# Side-chain swaps in a minibinder against a Chlamydomonadales assembly factor

The target is NADH dehydrogenase [ubiquinone] 1 alpha subcomplex assembly factor 3, from Chlamydomonadales.

Target sequence: MSKMSGYYAGGFYINNVQVPGSVLVSHDMYFMWRPRRISEVTPDSLMLLEVLKPAPEVLVLGTGATPQKLPPAVREYLQRLGMRVEVLDSRNATGYFNVLNDEGRAVVGALLVADPEARMPENLPDAQEPLWDRAPLMQRSGTI

Starting binder sequence: MLQKYKRILKAKIKHTGDERMLRWLERYLKVAEELDAKGSEKSKELAIEVLEETFWYIQNGNLQ

Modelled complex:
Amino acid sequence: MSKMSGYYAGGFYINNVQVPGSVLVSHDMYFMWRPRRISEVTPDSLMLLEVLKPAPEVLVLGTGATPQKLPPAVREYLQRLGMRVEVLDSRNATGYFNVLNDEGRAVVGALLVADPEARMPENLPDAQEPLWDRAPLMQRSGTI
Amino acid sequence: MLQKYKRILKAKIKHTGDERMLRWLERYLKVAEELDAKGSEKSKELAIEVLEETFWYIQNGNLQ
């Protein structure tokens, strides 16, 4: 079960795991999320909502360091999916996600990073350089 | 392309013998397969991104 356990300028802690950048989190899974600011949040950016199980009933949108308004296109998209939305700054959104998740609700958190300019870790996935072409990473993937 | 990436990830984790990592990977594989099945260019790209992120977490020890 996913528990938001920390919030910092460059990302989040989920189950004590550091997840850099914005994050999309369900009751038991978490994903890196590409938007870094509210203007980048689009229906396409929320496509995971259409495949997650159980079907989400509530989206908790964390708008970053300060409260921001829900984009109209996203509201329409969520209405089409039959979902409720709660819009908060990301710090309060992490707390609200935990409350709903602890209650057993089918909740998803879409949480923008506090600092959109925060530095991302090296070796993040790059569409132009697939991870399987990086030989040194094979030794870090485990006991081989 | 998705099937190739799945084989690579399963092989790497299966070689370690860590069943917890295998079960963790299987959850993400199911999501990626559902995204790929949607058929749009964007959903297929996201499916690959999901698996690439999973591999990043494995290589950096960030499981759970």
């Amino acid at each position: 079960m996913s528990k938001m356990s920390g919030y910092y300028a460059g990302g989040f802690y989920i189950n004590n795991v550091q997840v850099p950048g914005s994050v999309l989190v369900s009751h038991d899974m978490y994903f890196m999320w590409r938007p870094r600011r509210i203007s980048e949040v689009t229906p396409d950016s929320l496509m995971l909502l259409e495949v997650l199980k159980p079907a989400p009933e509530v989206l908790v949108l964390g708008t970053g360091a300060t409260p921001q308004k829900l984009p109209p296109a996203v509201r329409e998209y969520l209405q089409r999916l039959g979902m409720r939305v709660e819009v908060l700054d990301s710090r309060n959104a992490t707390g609200y996600f935990n409350v709903l998740n602890d209650e057993g609700r089918a909740v998803v958190g879409a949480l923008l990073v506090a600092d959109p300019e925060a530095r991302m870790p090296e070796n993040l996935p790059d569409a132009q350089e697939p991870l399987w072409d990086r030989a040194p990473l094979m030794q870090r993937s485990g006991t081989i | 392309m998705l099937q190739k990436y799945k084989r690579i990830l399963k092989a790497k984790i299966k070689h370690t013998g860590d069943e917890r990592m295998l079960r963790w990977l299987e959850r993400y594989l199911k999501v990626a397969e559902e995204l790929d099945a949607k058929g749009s260019e964007k959903s297929k790209e996201l499916a690959i991104e999901v698996l690439e992120e999973t591999f990043w977490y494995i290589q950096n020890g960030n499981l759970q």

All structures and binding outcomes here are predictions from modeled interfaces, not measurements.

## Step 1: Tyr28Trp

Binder Tyr28, in helix 2, packs against target Met29 and Phe31 and hydrogen-bonds to the Tyr30 backbone. The swap to tryptophan is strongly disfavored by the calculation, so the starting design remains the current lead.

Trp28 keeps these contacts and adds packing on Tyr30, but the binder shifts, and its Phe55 moves from target Leu131 to Trp132. The larger ring may fit only by displacing the rest of the interface.

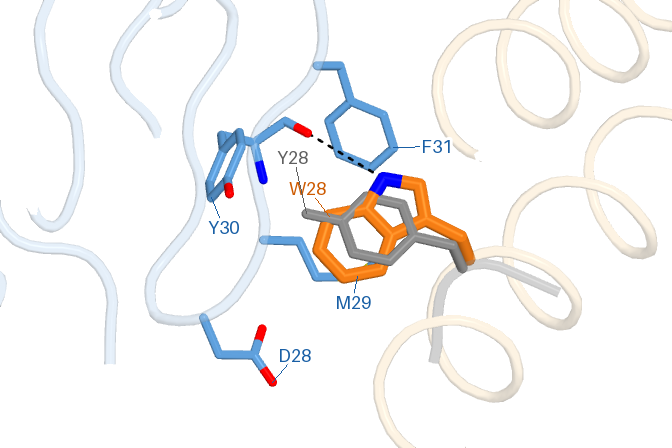
Tyr28Trp beside target Met29, Tyr30 and Phe31, with the old side chain gray, the new one orange and target residues blue. Here and below, any dashes link polar atoms that lie close in one sampled model; the text follows the consensus of the predictions, so the two can differ.

## Step 2: Glu53Asp

In helix 3, binder Glu53 rests on target Met32 and hydrogen-bonds to its backbone. Shortening it to aspartate leaves predicted affinity about the same, and the swap is not kept.

The binder repositions, with Asp53 still against Met32 but trading the hydrogen bond for a salt bridge to target Arg34. One polar interaction plausibly compensates for the other.

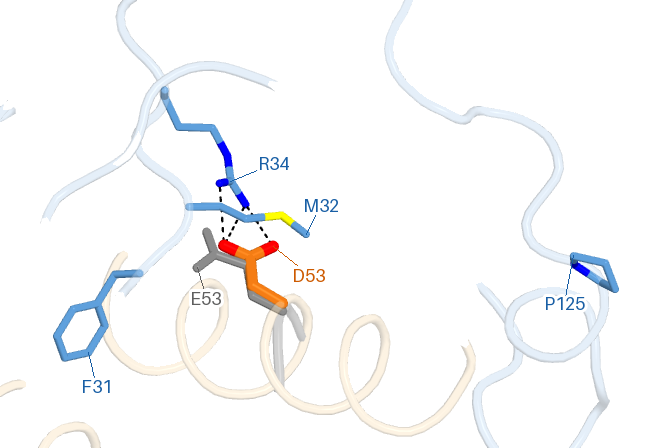
Glu53Asp with target Phe31, Met32, Arg34 and Pro125.

## Step 3: Tyr57Lys

Binder Tyr57, in helix 3, lies against target Tyr30 and Met32. With lysine here, the design comes out ahead in the prediction and becomes the current lead.

Lys57 gives up Met32 but packs on Tyr30 and hydrogen-bonds to its backbone. As the binder shifts, its Trp24 meets target Asp28, and its Arg27 loses a hydrogen bond to the Asp28 backbone. A flexible chain ending in an amine probably reaches the target strand's backbone more easily than a rigid ring does.

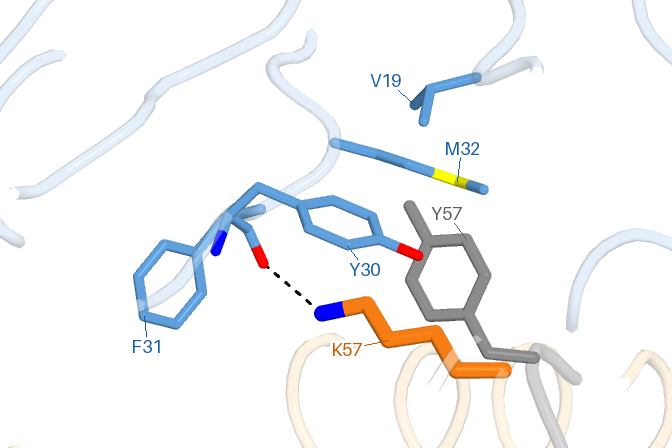
Tyr57Lys with target Val19, Tyr30, Phe31 and Met32.

## Step 4: Gln59His

Binder Gln59, in helix 3, only grazes target Pro136. Histidine makes no appreciable difference to the prediction, and the current lead stands.

The binder moves, leaving His59 in marginal contact with target Gln128. Neither side chain appears close enough to contribute much.

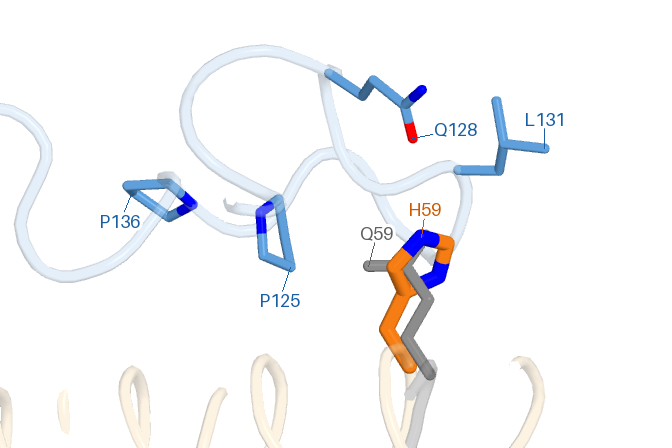
Gln59His near target Pro125, Gln128, Leu131 and Pro136.

## Step 5: Phe55Met

Binder Phe55, also in helix 3, packs against target Leu131. The predicted effect of methionine is neutral, so phenylalanine stays.

Met55 finds no consistent partner on the target, which suggests that the original hydrophobic contact is dispensable.

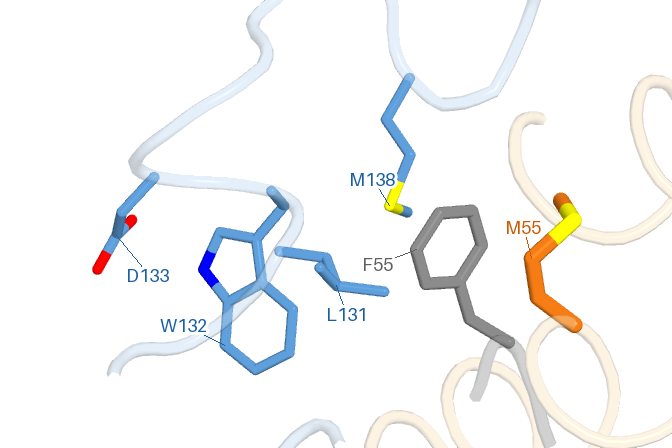
Phe55Met near target Leu131, Trp132, Asp133 and Met138.

## Step 6: Phe55Ile

The same binder phenylalanine, lying on target Leu131, is replaced by the shorter, branched isoleucine. This design comes out level with the current lead in the prediction and is set aside.

Ile55 makes no lasting target contact, and binder Tyr5 loses its packing on target Trp132. This region of the target seems to supply little of the modeled affinity.

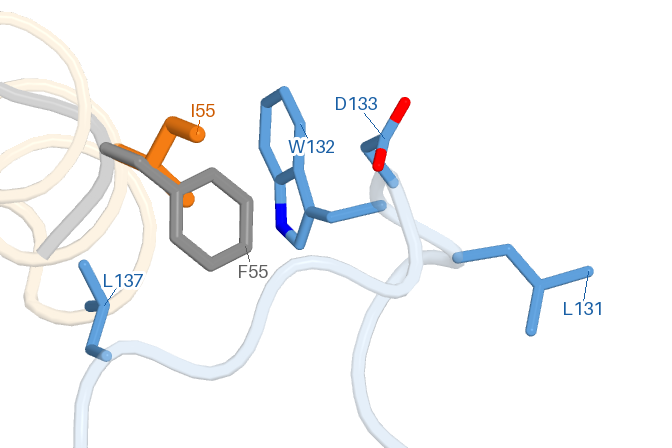
Phe55Ile near target Leu131, Trp132, Asp133 and Leu137.

## Step 7: Lys57His

Binder Lys57 packs on target Tyr30 and hydrogen-bonds to its backbone. Predicted affinity is lower with histidine, and lysine is retained.

His57 preserves the packing but not the hydrogen bond, perhaps because the ring lacks the reach. Binder Trp24 also leaves target Asp28. New contacts from binder Arg27 to target Asp28 and Met29, and from binder Tyr28 to target Tyr30, apparently do not compensate.

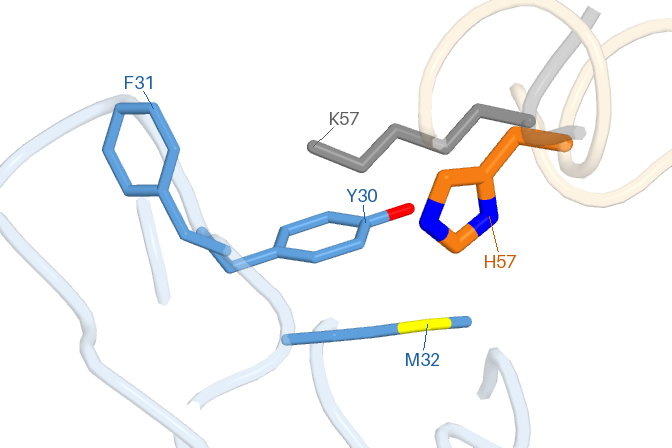
Lys57His with target Tyr30, Phe31 and Met32.

## Step 8: Ile8Thr

Binder Ile8, in helix 1, touches target Trp132. The calculation is essentially indifferent to threonine here, and the swap is not adopted.

The smaller, more polar Thr8 has no stable contact with the target. As at binder position 55, hydrophobic packing in this region appears to be optional.

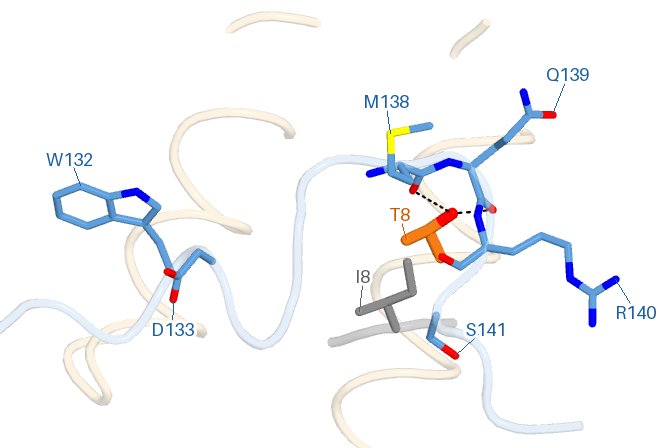
Ile8Thr near target Trp132, Asp133 and Met138 through Ser141.

## Step 9: Glu53Ile

Isoleucine replaces binder Glu53, which contacts target Met32 through packing and a backbone hydrogen bond. The predicted effect is negative, so glutamate stays.

Ile53 packs on target Phe31 and Met32 without the hydrogen bond. The binder shifts: its Trp56 exchanges target Met32 for Val17, its Gln64 hydrogen-bonds to target Asn15, and its Tyr5 leaves target Trp132. Unlike aspartate, isoleucine cannot offer a substitute polar interaction, which may explain their different outcomes.

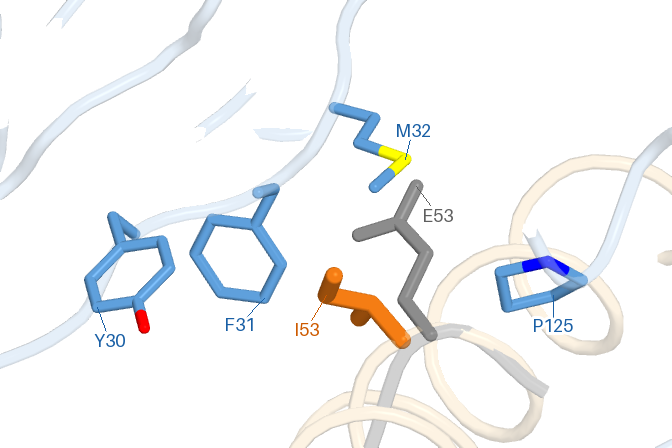
Glu53Ile with target Tyr30, Phe31, Met32 and Pro125.

## Step 10: Glu34Leu

In helix 2, binder Glu34 packs on target Val51 and forms a salt bridge with target Lys53. Leucine leaves predicted affinity roughly unchanged and is not carried forward.

Leu34 retains only the Val51 contact. Either the salt bridge is worth little, or better hydrophobic packing offsets its loss.

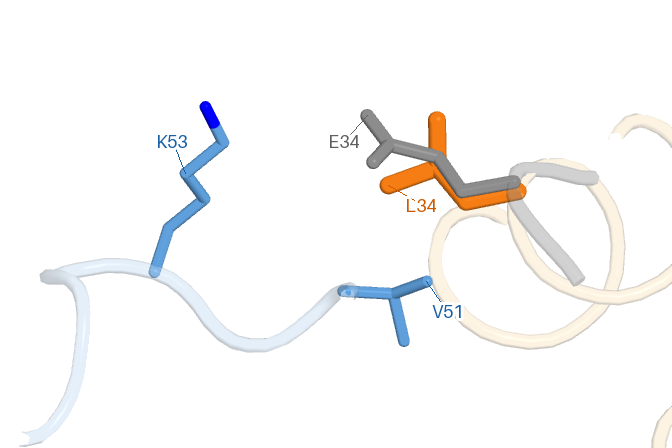
Glu34Leu with target Val51 and Lys53.

## Step 11: Trp24Lys

Binder Trp24, in helix 2, lies against target Asp28. The swap to lysine is strongly favored by the calculation and joins Lys57 in the current lead.

Lys24 itself makes no persistent target contact, but nearby binder Arg27 gains packing on target Met29 and a hydrogen bond to the backbone of target Lys53. Removing the bulky indole may let Arg27 settle, and a positive charge may suit the surroundings of Asp28. Both explanations are indirect.

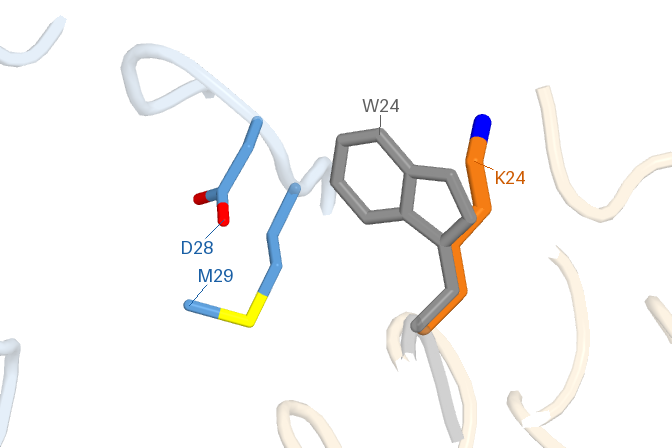
Trp24Lys near target Asp28 and Met29.

## Step 12: Lys42Glu

Binder Lys42, in helix 3, packs against target Asp44 and forms a salt bridge with it. With its charge reversed, the design comes out behind in the prediction, and the current lead is unchanged.

The binder shifts, and Glu42 only brushes target Met47. An attractive pair has become two acids, so repulsion probably adds to the cost of losing the bridge.

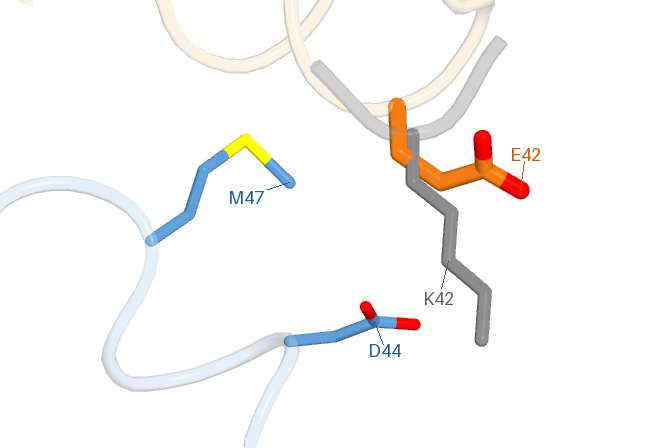
Lys42Glu with target Asp44 and Met47.

## Step 13: Leu35Phe

From helix 2, binder Leu35 contacts Met47 and Val51 on a target helix. Phenylalanine is neither favored nor disfavored by the calculation, so leucine remains.

Phe35 keeps both contacts and also reaches target Leu48. However, binder Lys42 abandons target Asp44, salt bridge included, for Met47, while binder Ser43 loses Met47. The added packing and these disruptions may cancel.

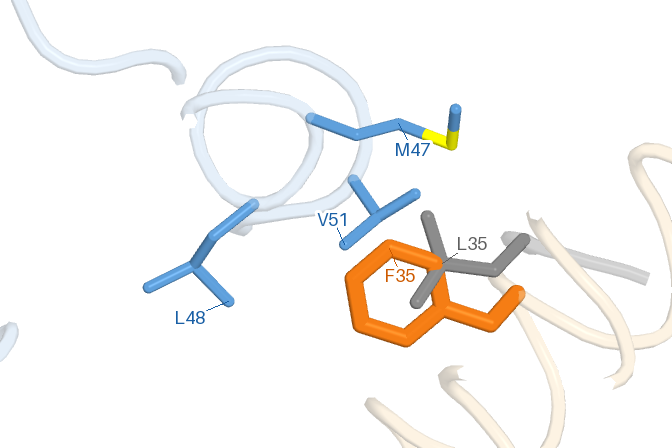
Leu35Phe with target Met47, Leu48 and Val51.

## Step 14: Leu46Phe

Binder Leu46, in helix 3, packs on target Met47 and Leu48. Phenylalanine gives lower predicted affinity and is discarded.

Despite its size, Phe46 touches only Met47, and binder Lys38 loses its own contact with that methionine. The flat ring likely fits this hydrophobic patch less closely than branched leucine.

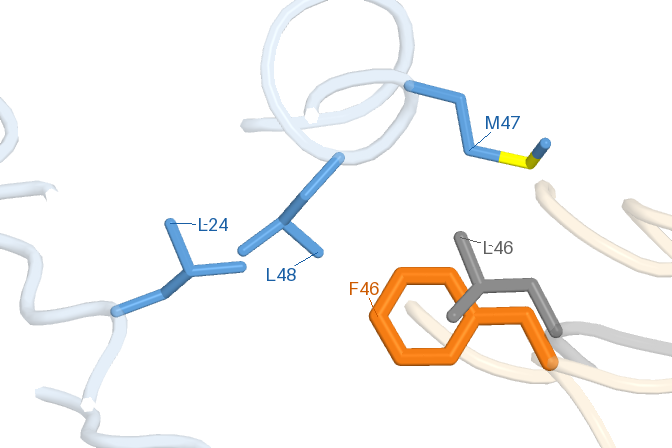
Leu46Phe with target Leu24, Met47 and Leu48.

## Step 15: Lys57Tyr

This swap restores the starting tyrosine in place of binder Lys57, which packs on target Tyr30 and hydrogen-bonds to its backbone. With Lys24 now present, the predicted effect is strongly negative, and Lys57 stays.

Tyr57 still packs on Tyr30, but the hydrogen bond disappears and the binder moves. Both rings tried here lack this bond, supporting the inference that it underlies the preference for lysine.

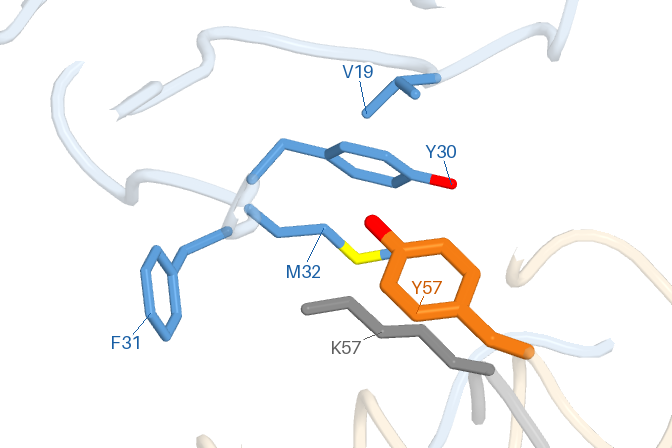
Lys57Tyr with target Val19, Tyr30, Phe31 and Met32.

## Step 16: Ser43Ile

Binder Ser43, in helix 3, sits against target Met47. The isoleucine variant comes out far behind in the prediction and is not kept.

Ile43 still touches Met47, but binder Leu35 and Leu46 both lose contact with it. The bulkier, branched side chain seems to crowd the methionine away from its other partners.

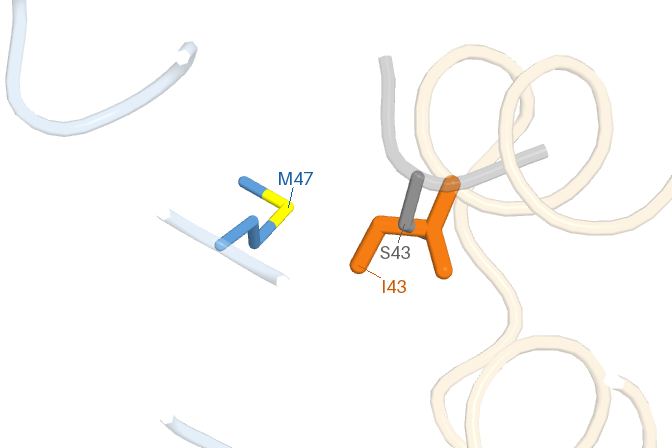
Ser43Ile with target Met47.

## The resulting design

The best design overall carries Trp24Lys + Tyr57Lys. Its predicted affinity is much higher than that of the starting binder, and its interface is modeled with confidence.

Final binder sequence: MLQKYKRILKAKIKHTGDERMLRKLERYLKVAEELDAKGSEKSKELAIEVLEETFWKIQNGNLQ

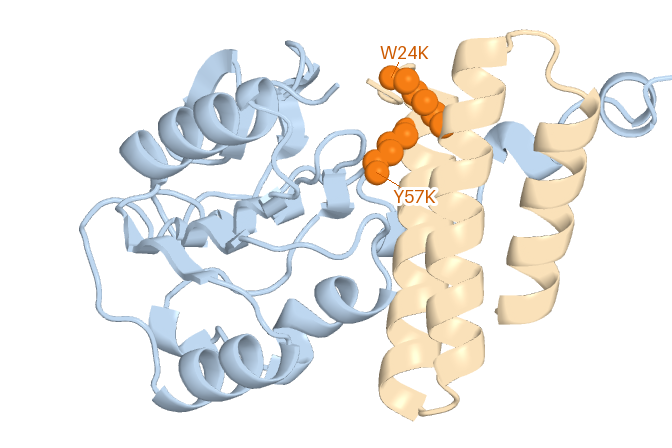
The final complex, with the target pale blue, the binder pale orange and the side chains changed from the start shown as orange spheres.

## What the predictions favor against this target

Along target Asp28 to Met32, the predictions favor side chains that combine packing with backbone hydrogen bonds. On the binder, this means tyrosine rather than tryptophan at 28, lysine rather than an aromatic ring at 57, and an acid rather than isoleucine at 53. Lysine is preferred to tryptophan at 24, possibly because it helps binder Arg27 engage the target. Binder Val31, Val50 and Trp56 also pack on this stretch, although none is varied here.

Around target Met47, Leu48 and Val51, the predictions favor a close fit over added bulk. Binder position 43 does better with small serine and 46 with leucine, while 35 accepts leucine or phenylalanine. Binder position 42 prefers lysine opposite target Asp44, and an acid there is best avoided.

Binder positions 8, 34, 55 and 59 tolerate the swaps tried. Elsewhere, the predictions caution against larger hydrophobic side chains that displace neighboring contacts, and against giving up a backbone hydrogen bond without a polar replacement.